Engineer: What surface does this nanobody cover on YtkD, the nucleoside triphosphatase from Bacillales?

The target sequence is MTEKTFQDFYQNQVYFSTDDHPYGSDPRHVWVITRHKGDWLLTKHRSRGMEFPGGKVEAGETAEQAAVREVYEETGGIVRDIHYIGQYRVEGRKETVIKNVYFADVPEVEKKDNYHETRGPRFVQKLPGRIRGHRGYSFIMKDDVLPLSLAEVARRFPEGSAKMRGS

The starting binder is EVQLQASGGGLVQPGGSLRLSCAASGITRRIGIMSWYRQAPGKQREVVATIRNDGGINYQDSVEGRFTISRDMAKNTVYLQMNSLKPEDTAVYFCNAVVDYNFGEEYWGQGTQVTVSS

Predicted structure:
Amino acid sequence: MTEKTFQDFYQNQVYFSTDDHPYGSDPRHVWVITRHKGDWLLTKHRSRGMEFPGGKVEAGETAEQAAVREVYEETGGIVRDIHYIGQYRVEGRKETVIKNVYFADVPEVEKKDNYHETRGPRFVQKLPGRIRGHRGYSFIMKDDVLPLSLAEVARRFPEGSAKMRGS
Amino acid sequence: EVQLQASGGGLVQPGGSLRLSCAASGITRRIGIMSWYRQAPGKQREVVATIRNDGGINYQDSVEGRFTISRDMAKNTVYLQMNSLKPEDTAVYFCNAVVDYNFGEEYWGQGTQVTVSS
């Protein structure tokens, strides 16, 4: 994929690619496009709204470990296989942040007593067509990272063939 | 430099009302999220109400229907109208602004005490 450039909601310049880690091996954050039995698996962040799970990579863990942990913490989703989708860098005034995007089919979702900064899982059959204007959705969902990532997921992990086999 | 000035706390009887204000100054960028948090004695600070600059609003379950968050974009001020106050609403209330989530750019105002007692 050719590198895509755009601005995020905060007007930071963003560089996105589906190539293998073109911006570096040590992302600060991970973001996981999650699917459960044909539905998108989101979380409802207490202050940001509806979003795919994600967060900061902590000391002593890999980006993949952080992705698996964040899905469980925010949704109760138990990840068995996780797939790198792409990477983006956000250019701020003083620093640059590198973020990894993953995809996971999540076969099991465990109910938890505490989802920390979120209100737990939300199952969405179809994302809104005009998500950028949707007041229930987080800023994280409101730039081109989402549609570019979903396009790559659809190309590599078509939901329809797996869902038809399971029905 | 972003500074948040919270005001409007006080002592009120159960069933009463208060209006909190939080004025932001030093803004050179759009503030993405403004929130009210509260911290009761012996408890952790918790988010009460949030307003995003795209119009998104969230409330804690226990205050929904009683509290209303709103903003005045021209004054960079967020308000919390608190109606039907209960003793369990007693807490120090803090305003919070997240200017840019990507970089953890976040600011807190000083607390304002709300006390609900007969």

Analyst: It covers arginine-rich loops, several aromatic side chains and a neighboring patch of strands. The binder's CDR2 lies by target Ser47, Arg135 and Lys142, while CDR3 reaches from target Tyr10 to Val90 and Val97. Numbering runs sequentially along each chain, without an antibody scheme. Every structure and outcome here is predicted rather than measured.

Engineer: What does binder Gly32 to Pro do in CDR1?

Analyst: It ranks better and becomes the incumbent. Glycine only grazes target Tyr10, whereas proline rests against it and may also stiffen the loop. Binder Tyr101 gains a hydrogen bond to target Ser47, though binder Arg29 loses one to the Tyr10 backbone.

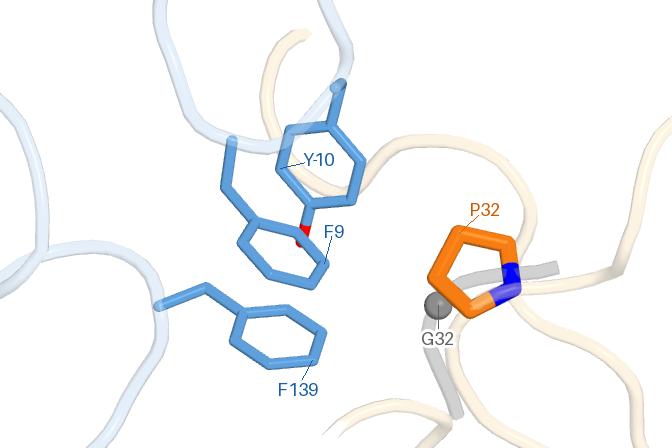
Gly32 to Pro, with the old residue gray, the new one orange and target Phe9, Tyr10 and Phe139 blue. These views use one predicted model apiece and draw its polar contacts as dashes; the text goes by what most predictions agree on, which may be fewer bonds.

Engineer: And binder Gly55 to Thr, in CDR2?

Analyst: A large predicted loss. Threonine adds contact with target Gly133 and Arg135, but binder Arg52 loses its hydrogen bond to the target's Ser47 backbone and approaches the similarly charged Lys142. That disturbance may outweigh the added packing.

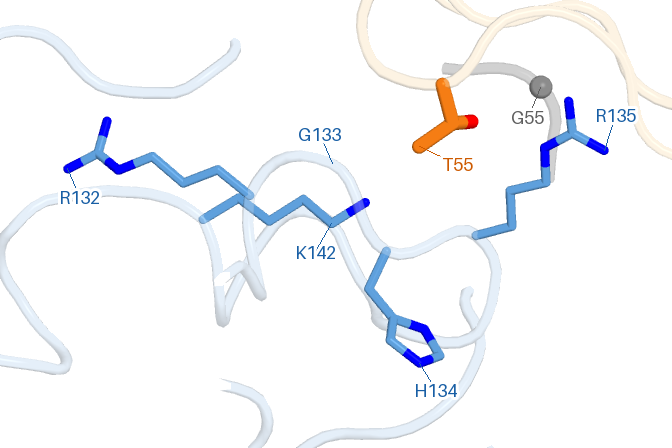
Gly55 to Thr beside target Gly133, Arg135 and Lys142.

Engineer: What about binder Asn102 to Gln, in CDR3?

Analyst: That design ranks far worse. Both amides hydrogen-bond to target Asp8 and Lys99 and touch Val90. Elsewhere, bonds to target Arg119 and Ser47 disappear, so the longer side chain may shift how the binder sits.

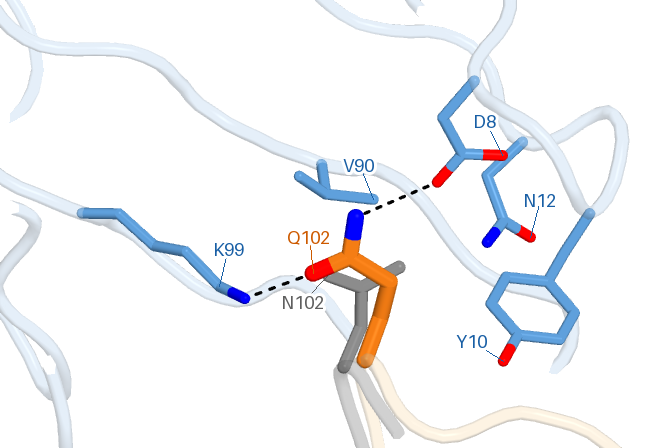
Asn102 to Gln among target Asp8, Val90 and Lys99.

Engineer: Suppose the binder takes Gly56 to Tyr, Tyr59 to Gln and Asn102 to Ser together?

Analyst: They are predicted to destabilize the complex greatly. Tyrosine lies against target Arg135 and Gly136, and glutamine keeps the backbone bond to target Arg119. Serine holds target Lys99 but loses Asp8 and Val90. Binder Arg52 again lets go of target Ser47 and nears Lys142. No single mutation can be blamed.

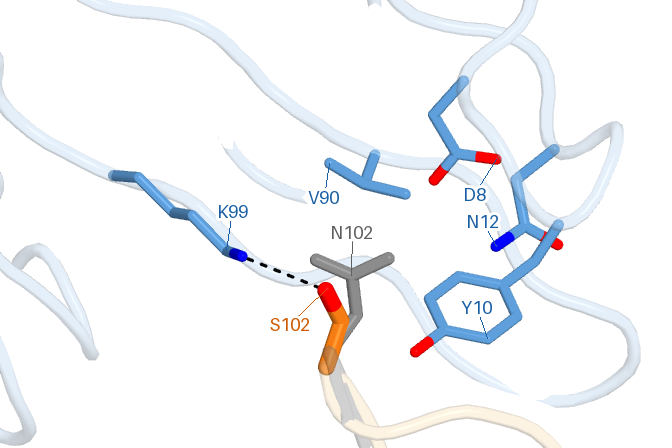
Asn102 to Ser with target Asp8, Val90 and Lys99.

Engineer: How does binder Tyr101 to Leu fare in CDR3?

Analyst: It ranks about level, so tyrosine stays. Leucine still contacts target Tyr10 and Arg48, and a hydrogen bond from its backbone to Tyr10 replaces tyrosine's bond to target Ser47.

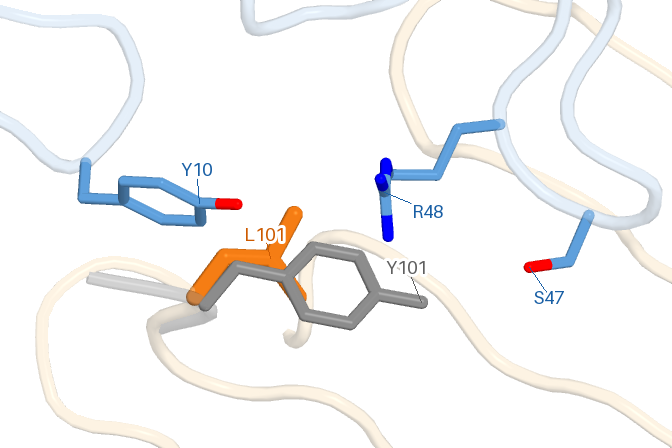
Tyr101 to Leu near target Tyr10, Ser47 and Arg48.

Engineer: What of binder Arg52 to Asn, Ile57 to Thr and Tyr101 to Phe?

Analyst: The combination ranks worse. Asparagine gives up arginine's bonds to the target backbone at Ser47 and Arg135, along with its packing against Arg48 and Phe139. Threonine hardly reaches the target, and phenylalanine keeps tyrosine's packing without its hydrogen bond. Losing arginine is the likeliest cause, though it is not isolated.

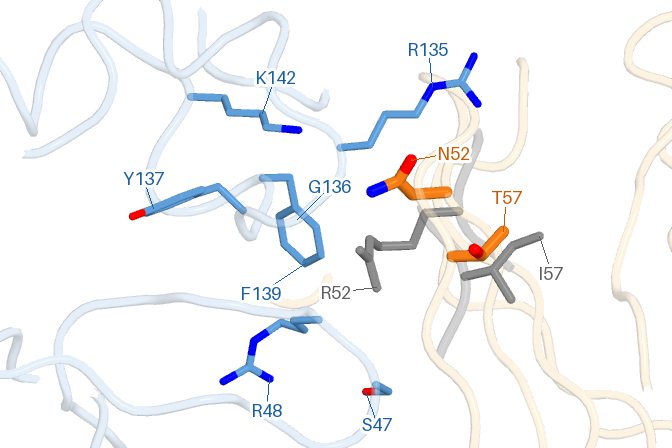
Arg52 to Asn and Ile57 to Thr facing target Ser47, Arg48, Arg135 and Phe139.

Engineer: And binder Gly56 to Asn alone?

Analyst: The predicted loss is large. Asparagine bonds to the backbone of target Arg135, which glycine only brushes. However, binder Val47 leaves target Arg46, and binder Arg52 nears target Lys142. The loop may need a shape that glycine adopts more easily.

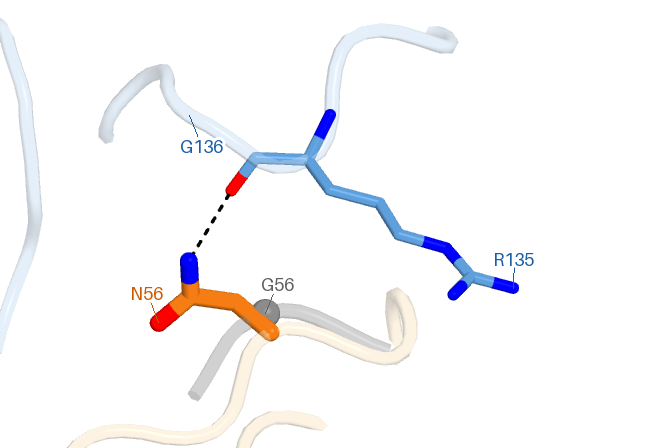
Gly56 to Asn beside target Arg135 and Gly136.

Engineer: What happens with binder Tyr101 to Trp?

Analyst: Essentially a tie, and the incumbent stands. The larger ring keeps target Arg48 and picks up His45, perhaps offsetting the lost contacts with Tyr10 and Ser47.

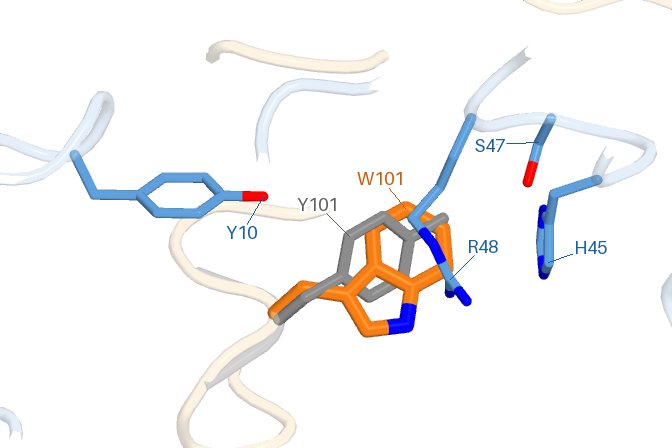
Tyr101 to Trp among target Tyr10, His45, Ser47 and Arg48.

Engineer: How about binder Asn58 to Glu, in CDR2?

Analyst: It is predicted to stabilize the complex and is carried forward. Asparagine merely skims the surface, while glutamate forms a salt bridge with target Lys44 and rests on Ser47. Its extra reach and negative charge plausibly suit this basic patch.

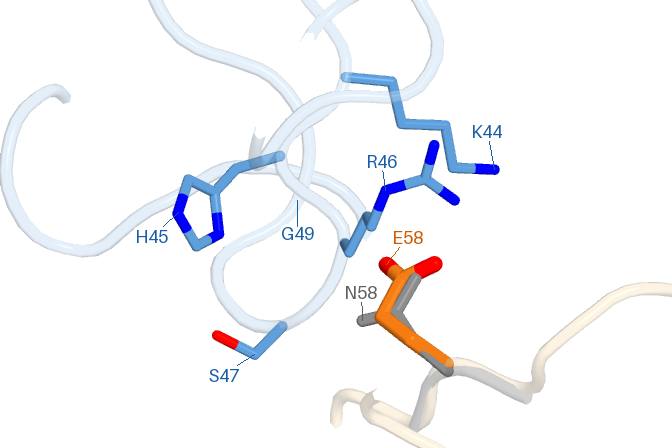
Asn58 to Glu with target Lys44, Arg46 and Ser47.

Engineer: With that glutamate present, what does binder Tyr101 to Leu do?

Analyst: The ranking hardly moves, and leucine is not adopted. It preserves the packing against target Tyr10 and Arg48 without the bond to Ser47, suggesting that bond is dispensable.

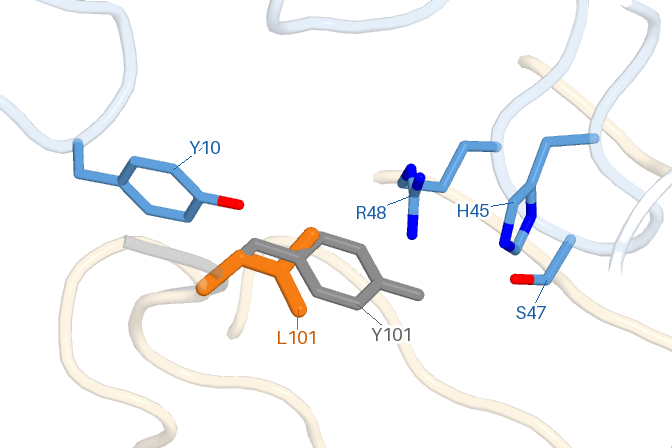
Tyr101 to Leu beside target Tyr10, His45, Ser47 and Arg48.

Engineer: And binder Ile33 to Met, Asn53 to Ser and Tyr101 to Leu together?

Analyst: A predicted gain, and all three enter the incumbent. In CDR1, methionine trades isoleucine's contact with target Phe139 for Ser47 and Arg48. Serine, like asparagine, stays marginal near target Phe9, and leucine packs as before. Since leucine alone is neutral, methionine's flexible reach is a plausible contributor, but the gain belongs to the set.

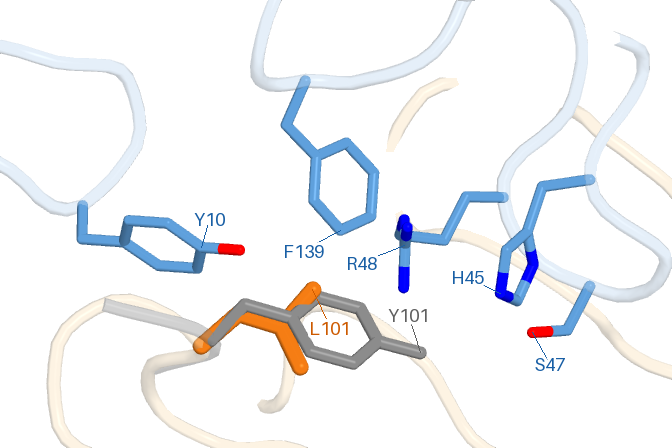
Tyr101 to Leu with target Tyr10, Arg48 and Phe139.

Engineer: What about binder Thr50 to Ser, in CDR2?

Analyst: It ranks about the same, so threonine remains. Either residue touches target Ser47. Binder Glu58 loses its salt bridge and binder Met33 its contact with target Arg48, so the contacts do not explain the tie.

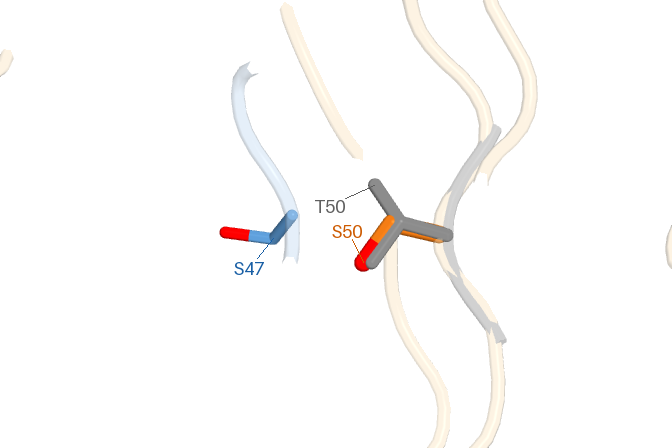
Thr50 to Ser next to target Ser47.

Engineer: How do binder Ser35 to Ile, Asp100 to Phe and Leu101 to Phe fare?

Analyst: That design ranks far worse. Position 35 stays peripheral. Phe100 gains packing around target Val90 but loses aspartate's hydrogen bond to Asn12, while Phe101 swaps target Arg48 for Phe139. Binder Asn102 also loses its bond to target Asp8. Disruption of CDR3's polar contacts may be responsible, though the mutations cannot be separated.

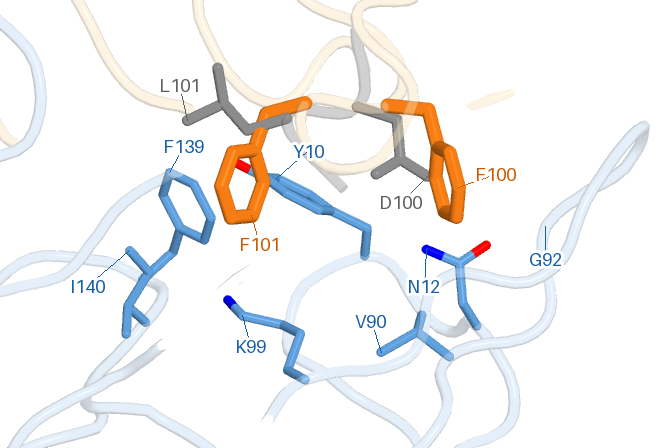
Leu101 to Phe and Asp100 to Phe among target Tyr10, Asn12, Val90 and Phe139.

Engineer: What does binder Phe103 to Leu do in CDR3?

Analyst: No appreciable change is predicted, and phenylalanine stays. Leucine retains target Val90, Gly92 and Val97, dropping Glu95 and Thr96 and adding Asn12. This patch apparently accepts a hydrophobic side chain without a ring.

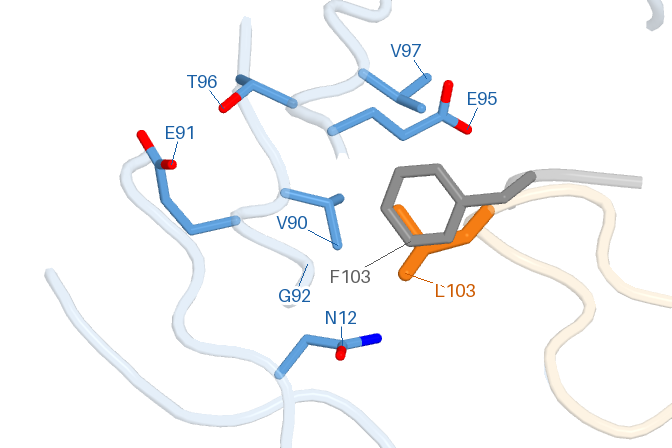
Phe103 to Leu by target Asn12, Val90, Gly92 and Val97.

Engineer: And binder Gly55 to Trp?

Analyst: It ranks alongside the incumbent, which keeps glycine. Tryptophan leans on target Arg135 without disturbing other contacts. Bulk alone therefore seems not to explain threonine's loss here; its branching near the backbone, or the different incumbent, might.

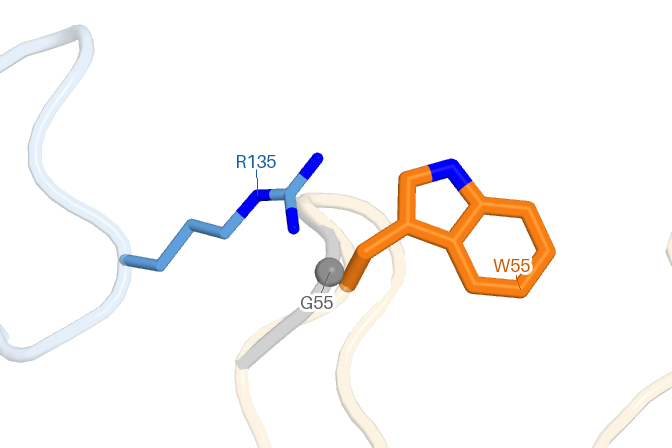
Gly55 to Trp beside target Arg135.

Engineer: Which design is best overall?

Analyst: The binder carrying Gly32 to Pro, Ile33 to Met, Asn53 to Ser, Asn58 to Glu and Tyr101 to Leu. It ranks far better than the start, and its interface is predicted with confidence.

Its sequence is EVQLQASGGGLVQPGGSLRLSCAASGITRRIPMMSWYRQAPGKQREVVATIRSDGGIEYQDSVEGRFTISRDMAKNTVYLQMNSLKPEDTAVYFCNAVVDLNFGEEYWGQGTQVTVSS

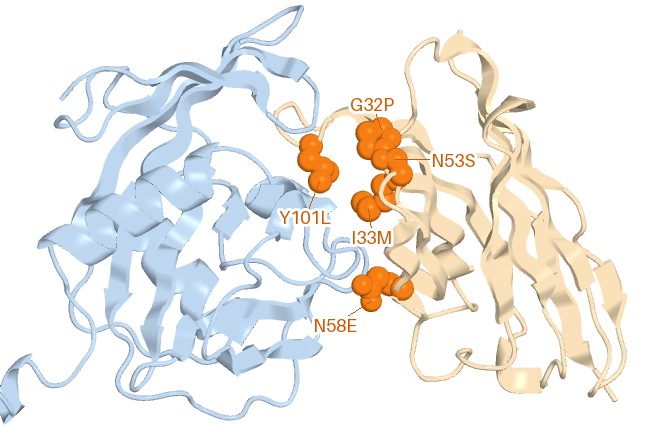
The whole final complex, with the target pale blue, the binder pale orange and side chains that differ from the start as orange spheres.

Engineer: What does this target want from a binder?

Analyst: In CDR1, the predictions favor proline at 32 against target Tyr10 and Phe139, and methionine at 33 as part of a set. In CDR2, they favor Arg52 bonding to the target backbone and Glu58 facing target Lys44. Binder Asp54 and Asp61 also pair with target Lys142 and Arg119, though neither is varied.

In CDR3, they favor keeping Asp100 and Asn102, short polar residues that bond to target Asn12, Asp8 and Lys99. The packing positions are more forgiving: 101 accepts Tyr, Leu or Trp, and 103 accepts Phe or Leu.

They disfavor threonine at binder position 55, asparagine at 56 and glutamine at 102, as well as the combinations that replace Arg52 or Asp100. Designs that bring binder Arg52 close to target Lys142 all rank far worse, so added contact seems not worth disturbing the existing polar network.